# A helical minibinder against a microsporidian high mobility group protein

The starting design is a 70-residue minibinder with four helices, which rests mainly by its third and fourth against a high mobility group protein from Microsporidia.

Target sequence: MVTEKSKKPRSKTAVKRRKDPNAPKKPMSGYFIFGQEQRKKNEELSRLPVADQGRAISEMWKKLSDEEREEYNKISNRERELYQARIEEYKKSDEYHNHLEKVAADEAAAGKKKKGIKKVTGYNEFFKAVRKAVSEENPSFTMMETTSAVAKRWKELSEDEKAVYNKIAEEKNVKAGLVGG

Starting design: SSPMIDFMRDYYEDEFEDGNISEVKYDKYDSMLDELEVAENAGNDDGMNKVMAEMDEEGVLFPYYDKFNQ

Co-folded model of the target and the binder:
């Protein structure tokens, strides 16, 4: 019998209630600016599925010269300077302080359950256990390369080995009040 | 954290809870978002750009692009 666990209603508003709708938006990265530009000017690209657009943009970004990439960083940095001025002024505003009070009230009301706390998984426990060793064995790895290597090791574990980590995660989730014991 | 990072964390948390992505994929994507946040907090432009390009290769950023284009 293939059992789908019943879908738990997820209140997307719970996480979004901590978001400040009045806050100035953080500027885009140089890479993101480049990607938006390519989507706008390249009609063939914009007709691809969005994931394929991302892969194509990543390829084009890697082929840019250092000087070309730096031009996009300059745009991003100018926007960051404008953002810094806006955020400093916003932090003096009543809207900001009202938001802080709302967040504090929501956290006090949710004292036994905290918004944004995710359940710990067996993979997450495994990741914590082996991340340092993978990083030390491969000192040139980025964090993403390390993460990919850990994922490969997890996939190679037997069901019994995975069950050890799944049990640790289950026990932590019960302690945190995220699941019934 | 930035609005993009917050949106993407929420999106993939929902996908995992709904059973639409595996535990391994969820943890991988969440770790990519952690790395992006570290680079953002450090003001590491090249690091941010590299992480975002890697996320695009994995198809991780597409839900944010969909939202942005609505």
């Amino acid at each position: 019998m293939v059992t789908e666990k019943s879908k738990k209603p997820r209140s997307k508003t719970a996480v979004k209630r901590r978001k400040d709708p009045n806050a100035p938006k953080k500027p885009m990265s140089g890479y993101f600016i480049f990607g938006q530009e390519q989507r706008k000017k390249n009609e063939e690209l914009s007709r691809l599925p969005v994931a394929d657009q991302g892969r194509a943009i990543s390829e084009m970004w890697k082929k840019l010269s250092d000087e070309e990439r730096e031009e996009y960083n300059k745009i991003s940095n100018r926007e960051r300077e404008l953002y810094q001025a806006r955020i400093e002024e916003y932090k003096k505003s009543d809207e900001y302080h009202n938001h802080l009070e709302k967040v504090a009230a929501d956290e006090a009301a949710a004292g036994k359950k905290k918004k944004g706390i995710k359940k710990v998984t067996g993979y997450n426990e495994f990741f914590k256990a082996v991340r340092k060793a993978v990083s030390e064995e491969n000192p040139s790895f980025t964090m993403m390369e390390t993460t990919s290597a850990v994922a490969k090791r997890w996939k190679e574990l037997s069901e019994d080995e995975k069950a050890v980590y799944n049990k640790i995660a289950e026990e932590k989730n019960v302690k945190a009040g995220l699941v019934g014991g | 954290s930035s609005p993009m990072i917050d949106f993407m964390r929420d999106y993939y948390e929902d996908e995992f809870e709904d059973g639409n992505i595996s535990e391994v994929k969820y943890d991988k994507y969440d770790s990519m978002l952690d790395e992006l946040e570290v680079a953002e907090n450090a003001g590491n432009d090249d690091g941010m750009n590299k992480v975002m390009a890697e996320m695009d290769e994995e198809g991780v950023l597409f839900p944010y692009y969909d939202k942005f284009n609505q």

From binder helix 3, N49, M52, A53 and D56 gather around target Y31, while Y64 and Y65 of helix 4 lie against target F32. Binder E40, D45 and E57 form salt bridges with target K26, R80 and K62, respectively.

Every structure and every judgment of binding here is computed, not measured. Each round compares a variant with the reference, the best design up to that point.

## 1. D to E at position 27

Binder D27, in helix 2, has no lasting contact with the target. The predicted affinity with glutamate roughly equals that of the reference, and the starting design stays. The variant cannot be placed reliably, so its contacts offer no explanation.

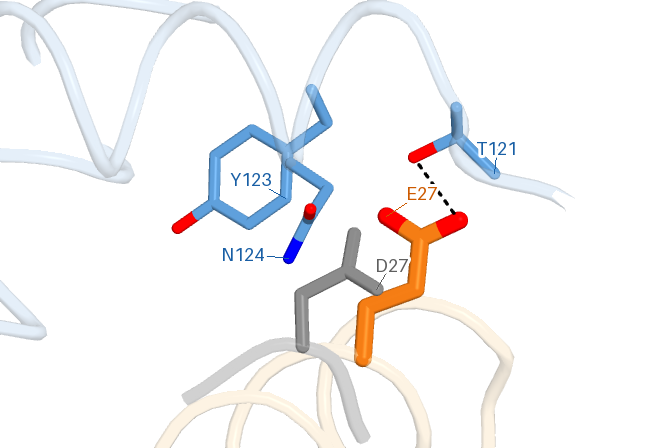
D to E at position 27 near target T121, Y123 and N124, with the old side chain gray, the new one orange and target residues blue. The close-ups each come from a single predicted structure, whose polar contacts are dashed; the text goes by what most predictions agree on, which may be fewer bonds.

## 2. F to T at position 62

Binder F62, in helix 4, rests against target V50. The binder bearing threonine is predicted to engage the target more tightly than the reference does, and takes its place.

T62 still meets target V50, and binder N69 gains a hydrogen bond to target Q36. A compact side chain may cover the valine adequately while letting the helix settle better than a bulky ring allows.

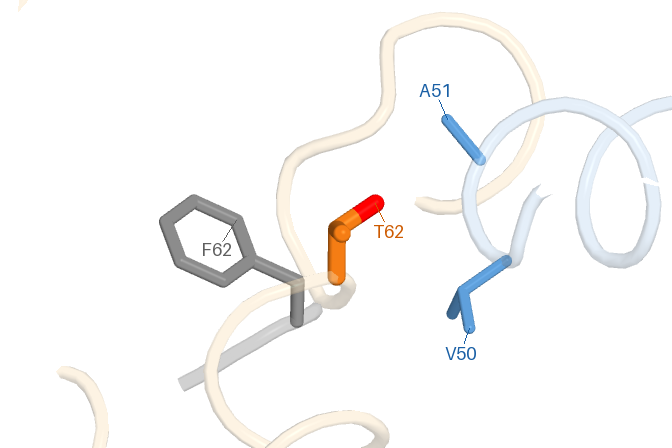
F to T at position 62, with target V50 and A51.

## 3. E to V at position 40

Binder E40, in helix 2, lies along target K26 and forms a salt bridge with it. The valine variant is predicted to bind far less strongly, so E40 stays.

No dependable pose emerges for this variant. Loss of the charge pair is a plausible cause, since valine offers nothing to the lysine's amino group.

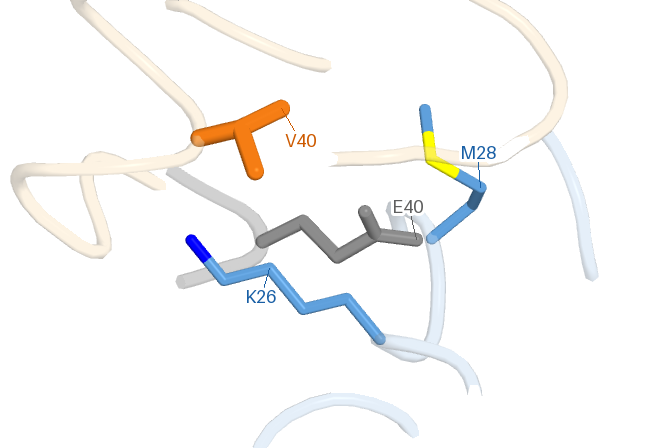
E to V at position 40, with target K26 and M28.

## 4. M to E at position 52

Binder M52, in helix 3, lies against target Y31 and F32. The predicted affinity conferred by glutamate exceeds that of the reference, and the substitution is carried forward.

E52 touches both rings and adds a hydrogen bond to target S29, although the bond from binder N69 to target Q36 disappears. Glutamate's methylene groups probably preserve some of methionine's packing while its carboxylate satisfies the neighboring hydroxyl.

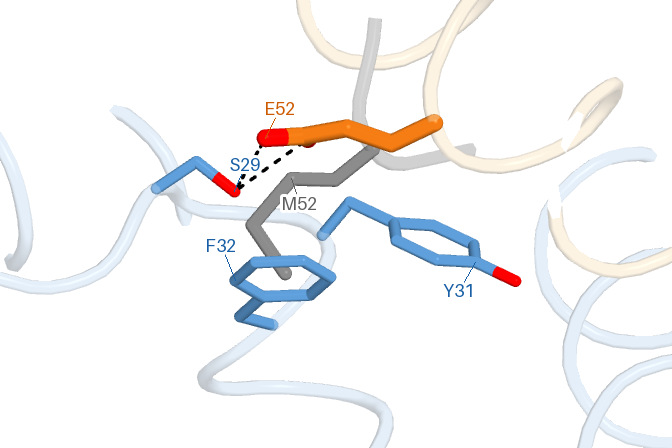
M to E at position 52, with target S29, Y31 and F32.

## 5. E to D at position 17

In the current reference, E17 of binder helix 1 leans on target R10 and forms a salt bridge with it. The binder bearing aspartate is expected to engage the target about as tightly as the reference does, and is not kept.

D17 only grazes target K8, while binder E23 and E35 reach target T121 and M143. Either these contacts compensate or the original bridge contributes little.

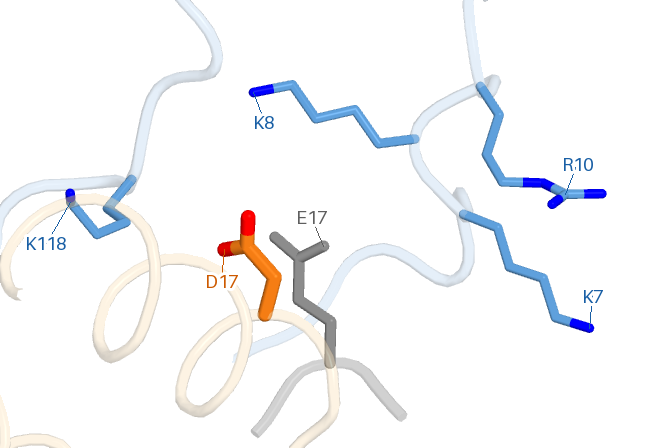
E to D at position 17, with target K7, K8, R10 and K118.

## 6. G to I at position 47 and N to I at position 49

Both positions lie in binder helix 3. G47 makes no consistent target contact, whereas N49 sits against target Y31 and W61 and hydrogen bonds to N73 and the Y31 backbone. The double variant is predicted to bind far less strongly and is set aside.

I47 finds no partner, and I49 touches target Y31 and S58 without hydrogen bonding. The pose shifts, and despite some new contacts, binder E40 loses its bridge to target K26 and binder D45 its bond to target N77. Removing the amide at 49 is a likely cause, though the substitutions are not tested separately.

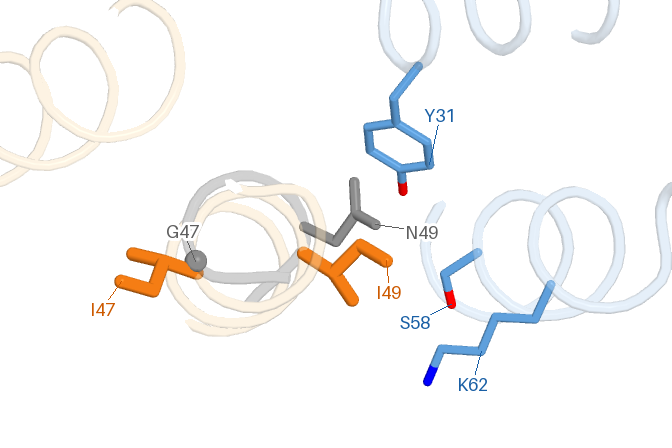
G to I at position 47 and N to I at position 49, with the old binder laid onto the new pose beside target Y31, S58 and K62.

## 7. Y to F at position 29 and T to E at position 62

Binder Y29, in helix 2, has no regular target partner, and T62 touches target V50. The predicted affinity conferred by the pair trails that of the reference, so neither is kept.

F29 remains out of steady contact, while E62 lies against target V50 and A51. A carboxylate may be costly on that nonpolar patch, but an effect from position 29 cannot be excluded.

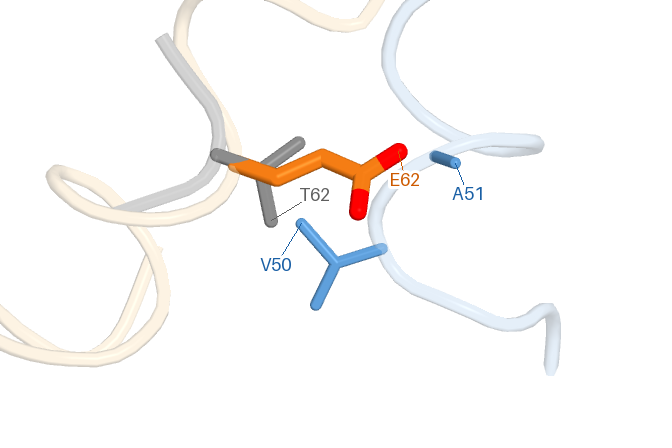
T to E at position 62, with target V50 and A51.

## 8. D to E at position 45 and N to E at position 49

In helix 3, binder D45 touches target N73, hydrogen bonds to N77 and pairs with R80. Binder N49 bonds to target N73 and the Y31 backbone, beside W61. The binder bearing both glutamates is predicted to engage the target far less tightly than the reference does, and is dropped.

In a shifted pose, E45 keeps the bridge to target R80 and bonds to S76 and the G30 backbone. E49 trades the asparagine's hydrogen bonds for bonding to target W61, and binder A53 loses its backbone bond to target S58. A longer side chain with no amide donor may fit position 49 poorly, although this round cannot apportion the loss.

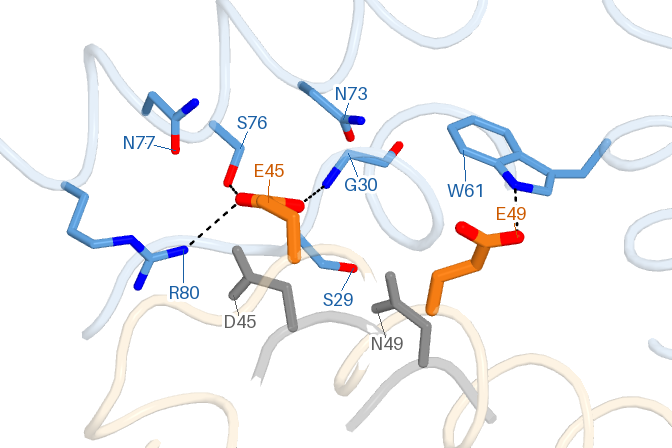
D to E at position 45 and N to E at position 49, with target G30, W61, N73, S76, N77 and R80.

## 9. Y to E at position 11 and D to L at position 66

Binder Y11, in helix 1, has no sustained target contact, and D66, in helix 4, just brushes target V50. The double variant is predicted to bind more strongly and becomes the reference.

E11 forms a salt bridge with target K16, and L66 settles against target V50. The pose moves, pairing binder D6 with target R17 and drawing binder N49 and A53 away from target Y31. Leucine should suit a valine neighbor better than aspartate does, but either substitution could account for the gain.

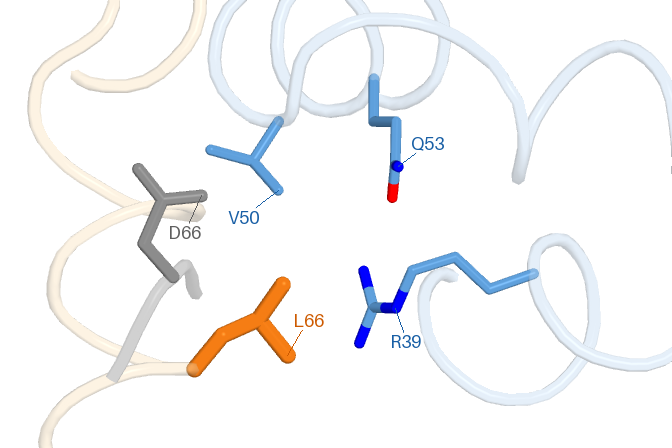
D to L at position 66, with the old binder laid onto the new pose beside target R39, V50 and Q53.

## 10. D to S at position 10 and F to Y at position 68

Binder D10, in helix 1, hydrogen bonds to the backbone of target R17, and F68, in helix 4, rests on target K19. The computed affinity conferred by the pair about equals that of the reference, which is retained.

S10 bonds to the backbone of target V15 and touches K19, while Y68 makes hydrogen bonds with target K25 and K26. The pose shifts and binder D6 leaves target R17, so gains and losses may cancel.

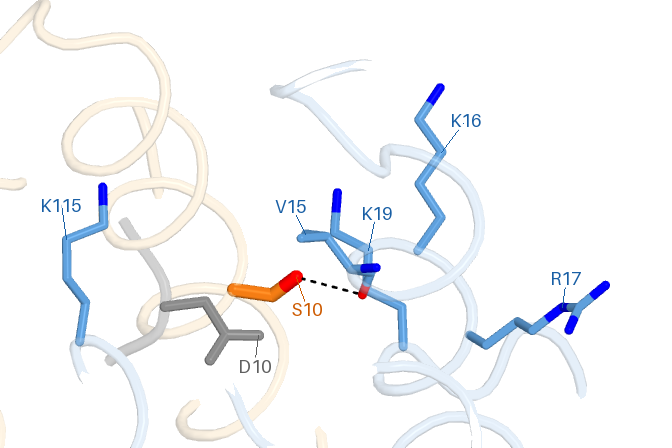
D to S at position 10, with target V15, K16, R17, K19 and K115.

## 11. E to Q at position 11

Binder E11 forms a salt bridge with target K16. The binder bearing glutamine is predicted to engage the target about as tightly as the reference does, and E11 stays.

Q11 has no stable partner, so the bridge appears dispensable. The gain in round 9 therefore more likely comes from L66, or from removing the tyrosine, than from the added charge.

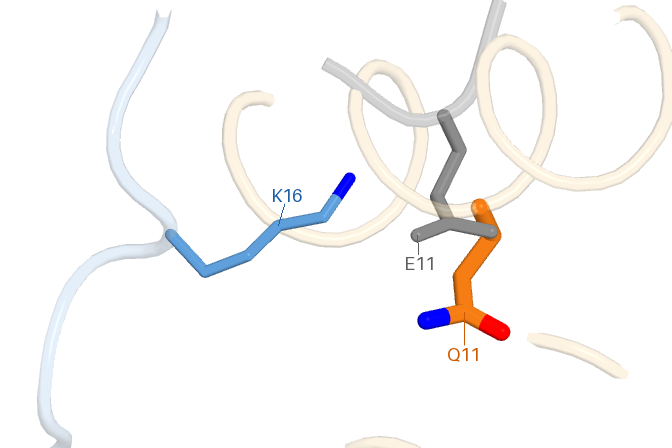
E to Q at position 11, with target K16.

## 12. G to M at position 59 and T to S at position 62

Binder G59, in the loop before helix 4, skims target A51 and R55, and T62 now lies against target G54. The double variant is expected to bind about as strongly as the reference and is not adopted.

M59 rests on target A51, D52 and R55, and S62 hydrogen bonds to target R39. The result is compatible with a preference for small neutral residues at 62, but it is unclear why the added contacts bring no benefit.

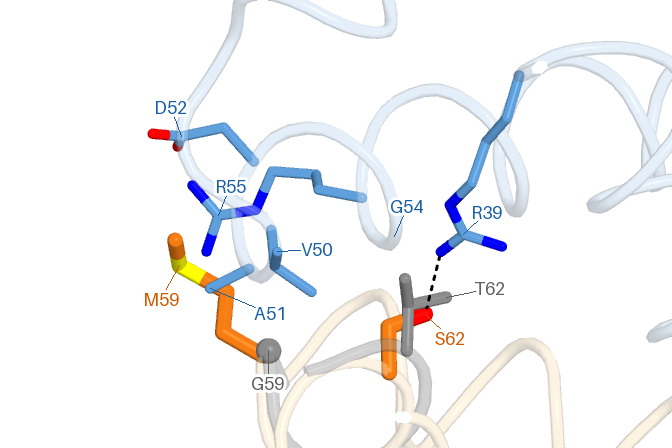
G to M at position 59 and T to S at position 62, with target R39, A51, D52, G54 and R55.

## 13. D to Y at position 14

Binder D14, in helix 1, forms a salt bridge with target K16. The modelled affinity conferred by tyrosine roughly matches that of the reference, so D14 remains.

Y14 lies against target R10. Binder F7 and D27 pick up target V15 and Y123, while binder D6 loses target R17. The target's basic N-terminal stretch seems to accept alternative arrangements of similar worth.

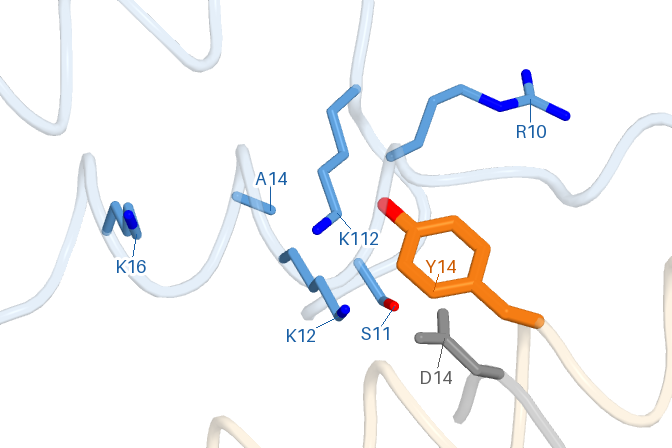
D to Y at position 14, with target R10, K12 and K16.

## 14. N to Q at position 49

Binder N49 now touches target W61 and hydrogen bonds to target N73. The binder bearing glutamine is predicted to engage the target less tightly than the reference does, and asparagine is kept.

Q49 makes the same contacts, so these alone do not explain the loss. Its extra methylene may strain the fit, in keeping with the setbacks of rounds 6 and 8, which also enlarge this residue.

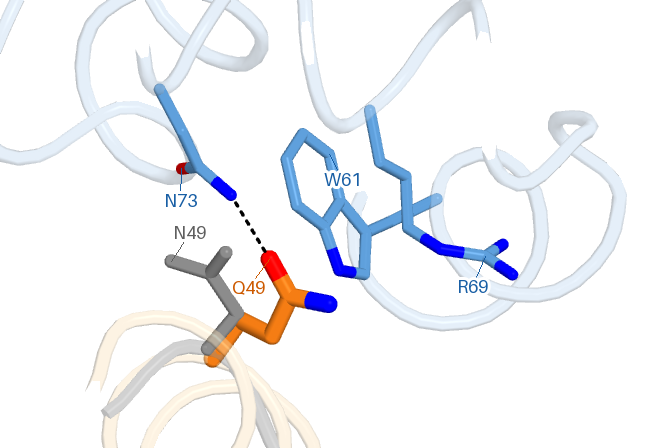
N to Q at position 49, with the old binder laid onto the new pose beside target W61, R69 and N73.

## 15. K to E at position 25 and D to E at position 45

Binder K25, in helix 2, lacks a steady target partner, while D45 touches target N73 and bonds to N77. The double variant is predicted to bind about as strongly, leaving the reference unchanged.

E25 likewise has no partner, and E45 keeps the aspartate's contacts while adding a bridge to target R80. Binder D27 and E35 also reach target Y123 and R131. Glutamate seems acceptable at 45, which points to position 49 as the likelier source of the loss in round 8.

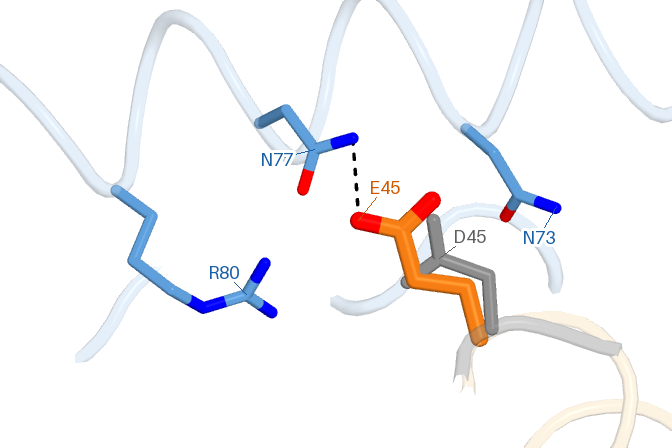
D to E at position 45, with the old binder laid onto the new pose beside target N73, N77 and R80.

## The final design and what the target favors

The best design is the variant from round 9, predicted to bind far more strongly than the start, with a confidently modelled interface. It carries Y to E at position 11, M to E at position 52, F to T at position 62 and D to L at position 66.

Final design: SSPMIDFMRDEYEDEFEDGNISEVKYDKYDSMLDELEVAENAGNDDGMNKVEAEMDEEGVLTPYYLKFNQ

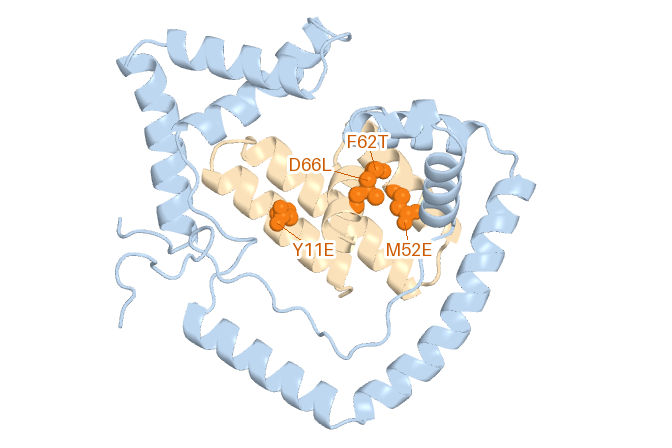
The whole final complex, with the target pale blue, the binder pale orange and side chains that differ from the start as orange spheres.

The predictions favor an interface built around target Y31 and F32, which binder M4, E52, D56, L61 and Y65 cover between them. Binder position 52 does better with glutamate, which also reaches target S29, than with methionine. Near target V50 and G54, they favor a small neutral side chain at binder position 62 and, less certainly, leucine at 66. Either acid appears to serve at 45, and the individual salt bridges tested along helix 1 seem replaceable.

The binder residues to preserve are E40, paired with target K26, and N49, whose short amide fits beside target W61 and N73. The predictions argue against trading the charge at 40 for a small hydrophobic group, enlarging the side chain at 49, or placing a bulky ring, and possibly an acid, at 62.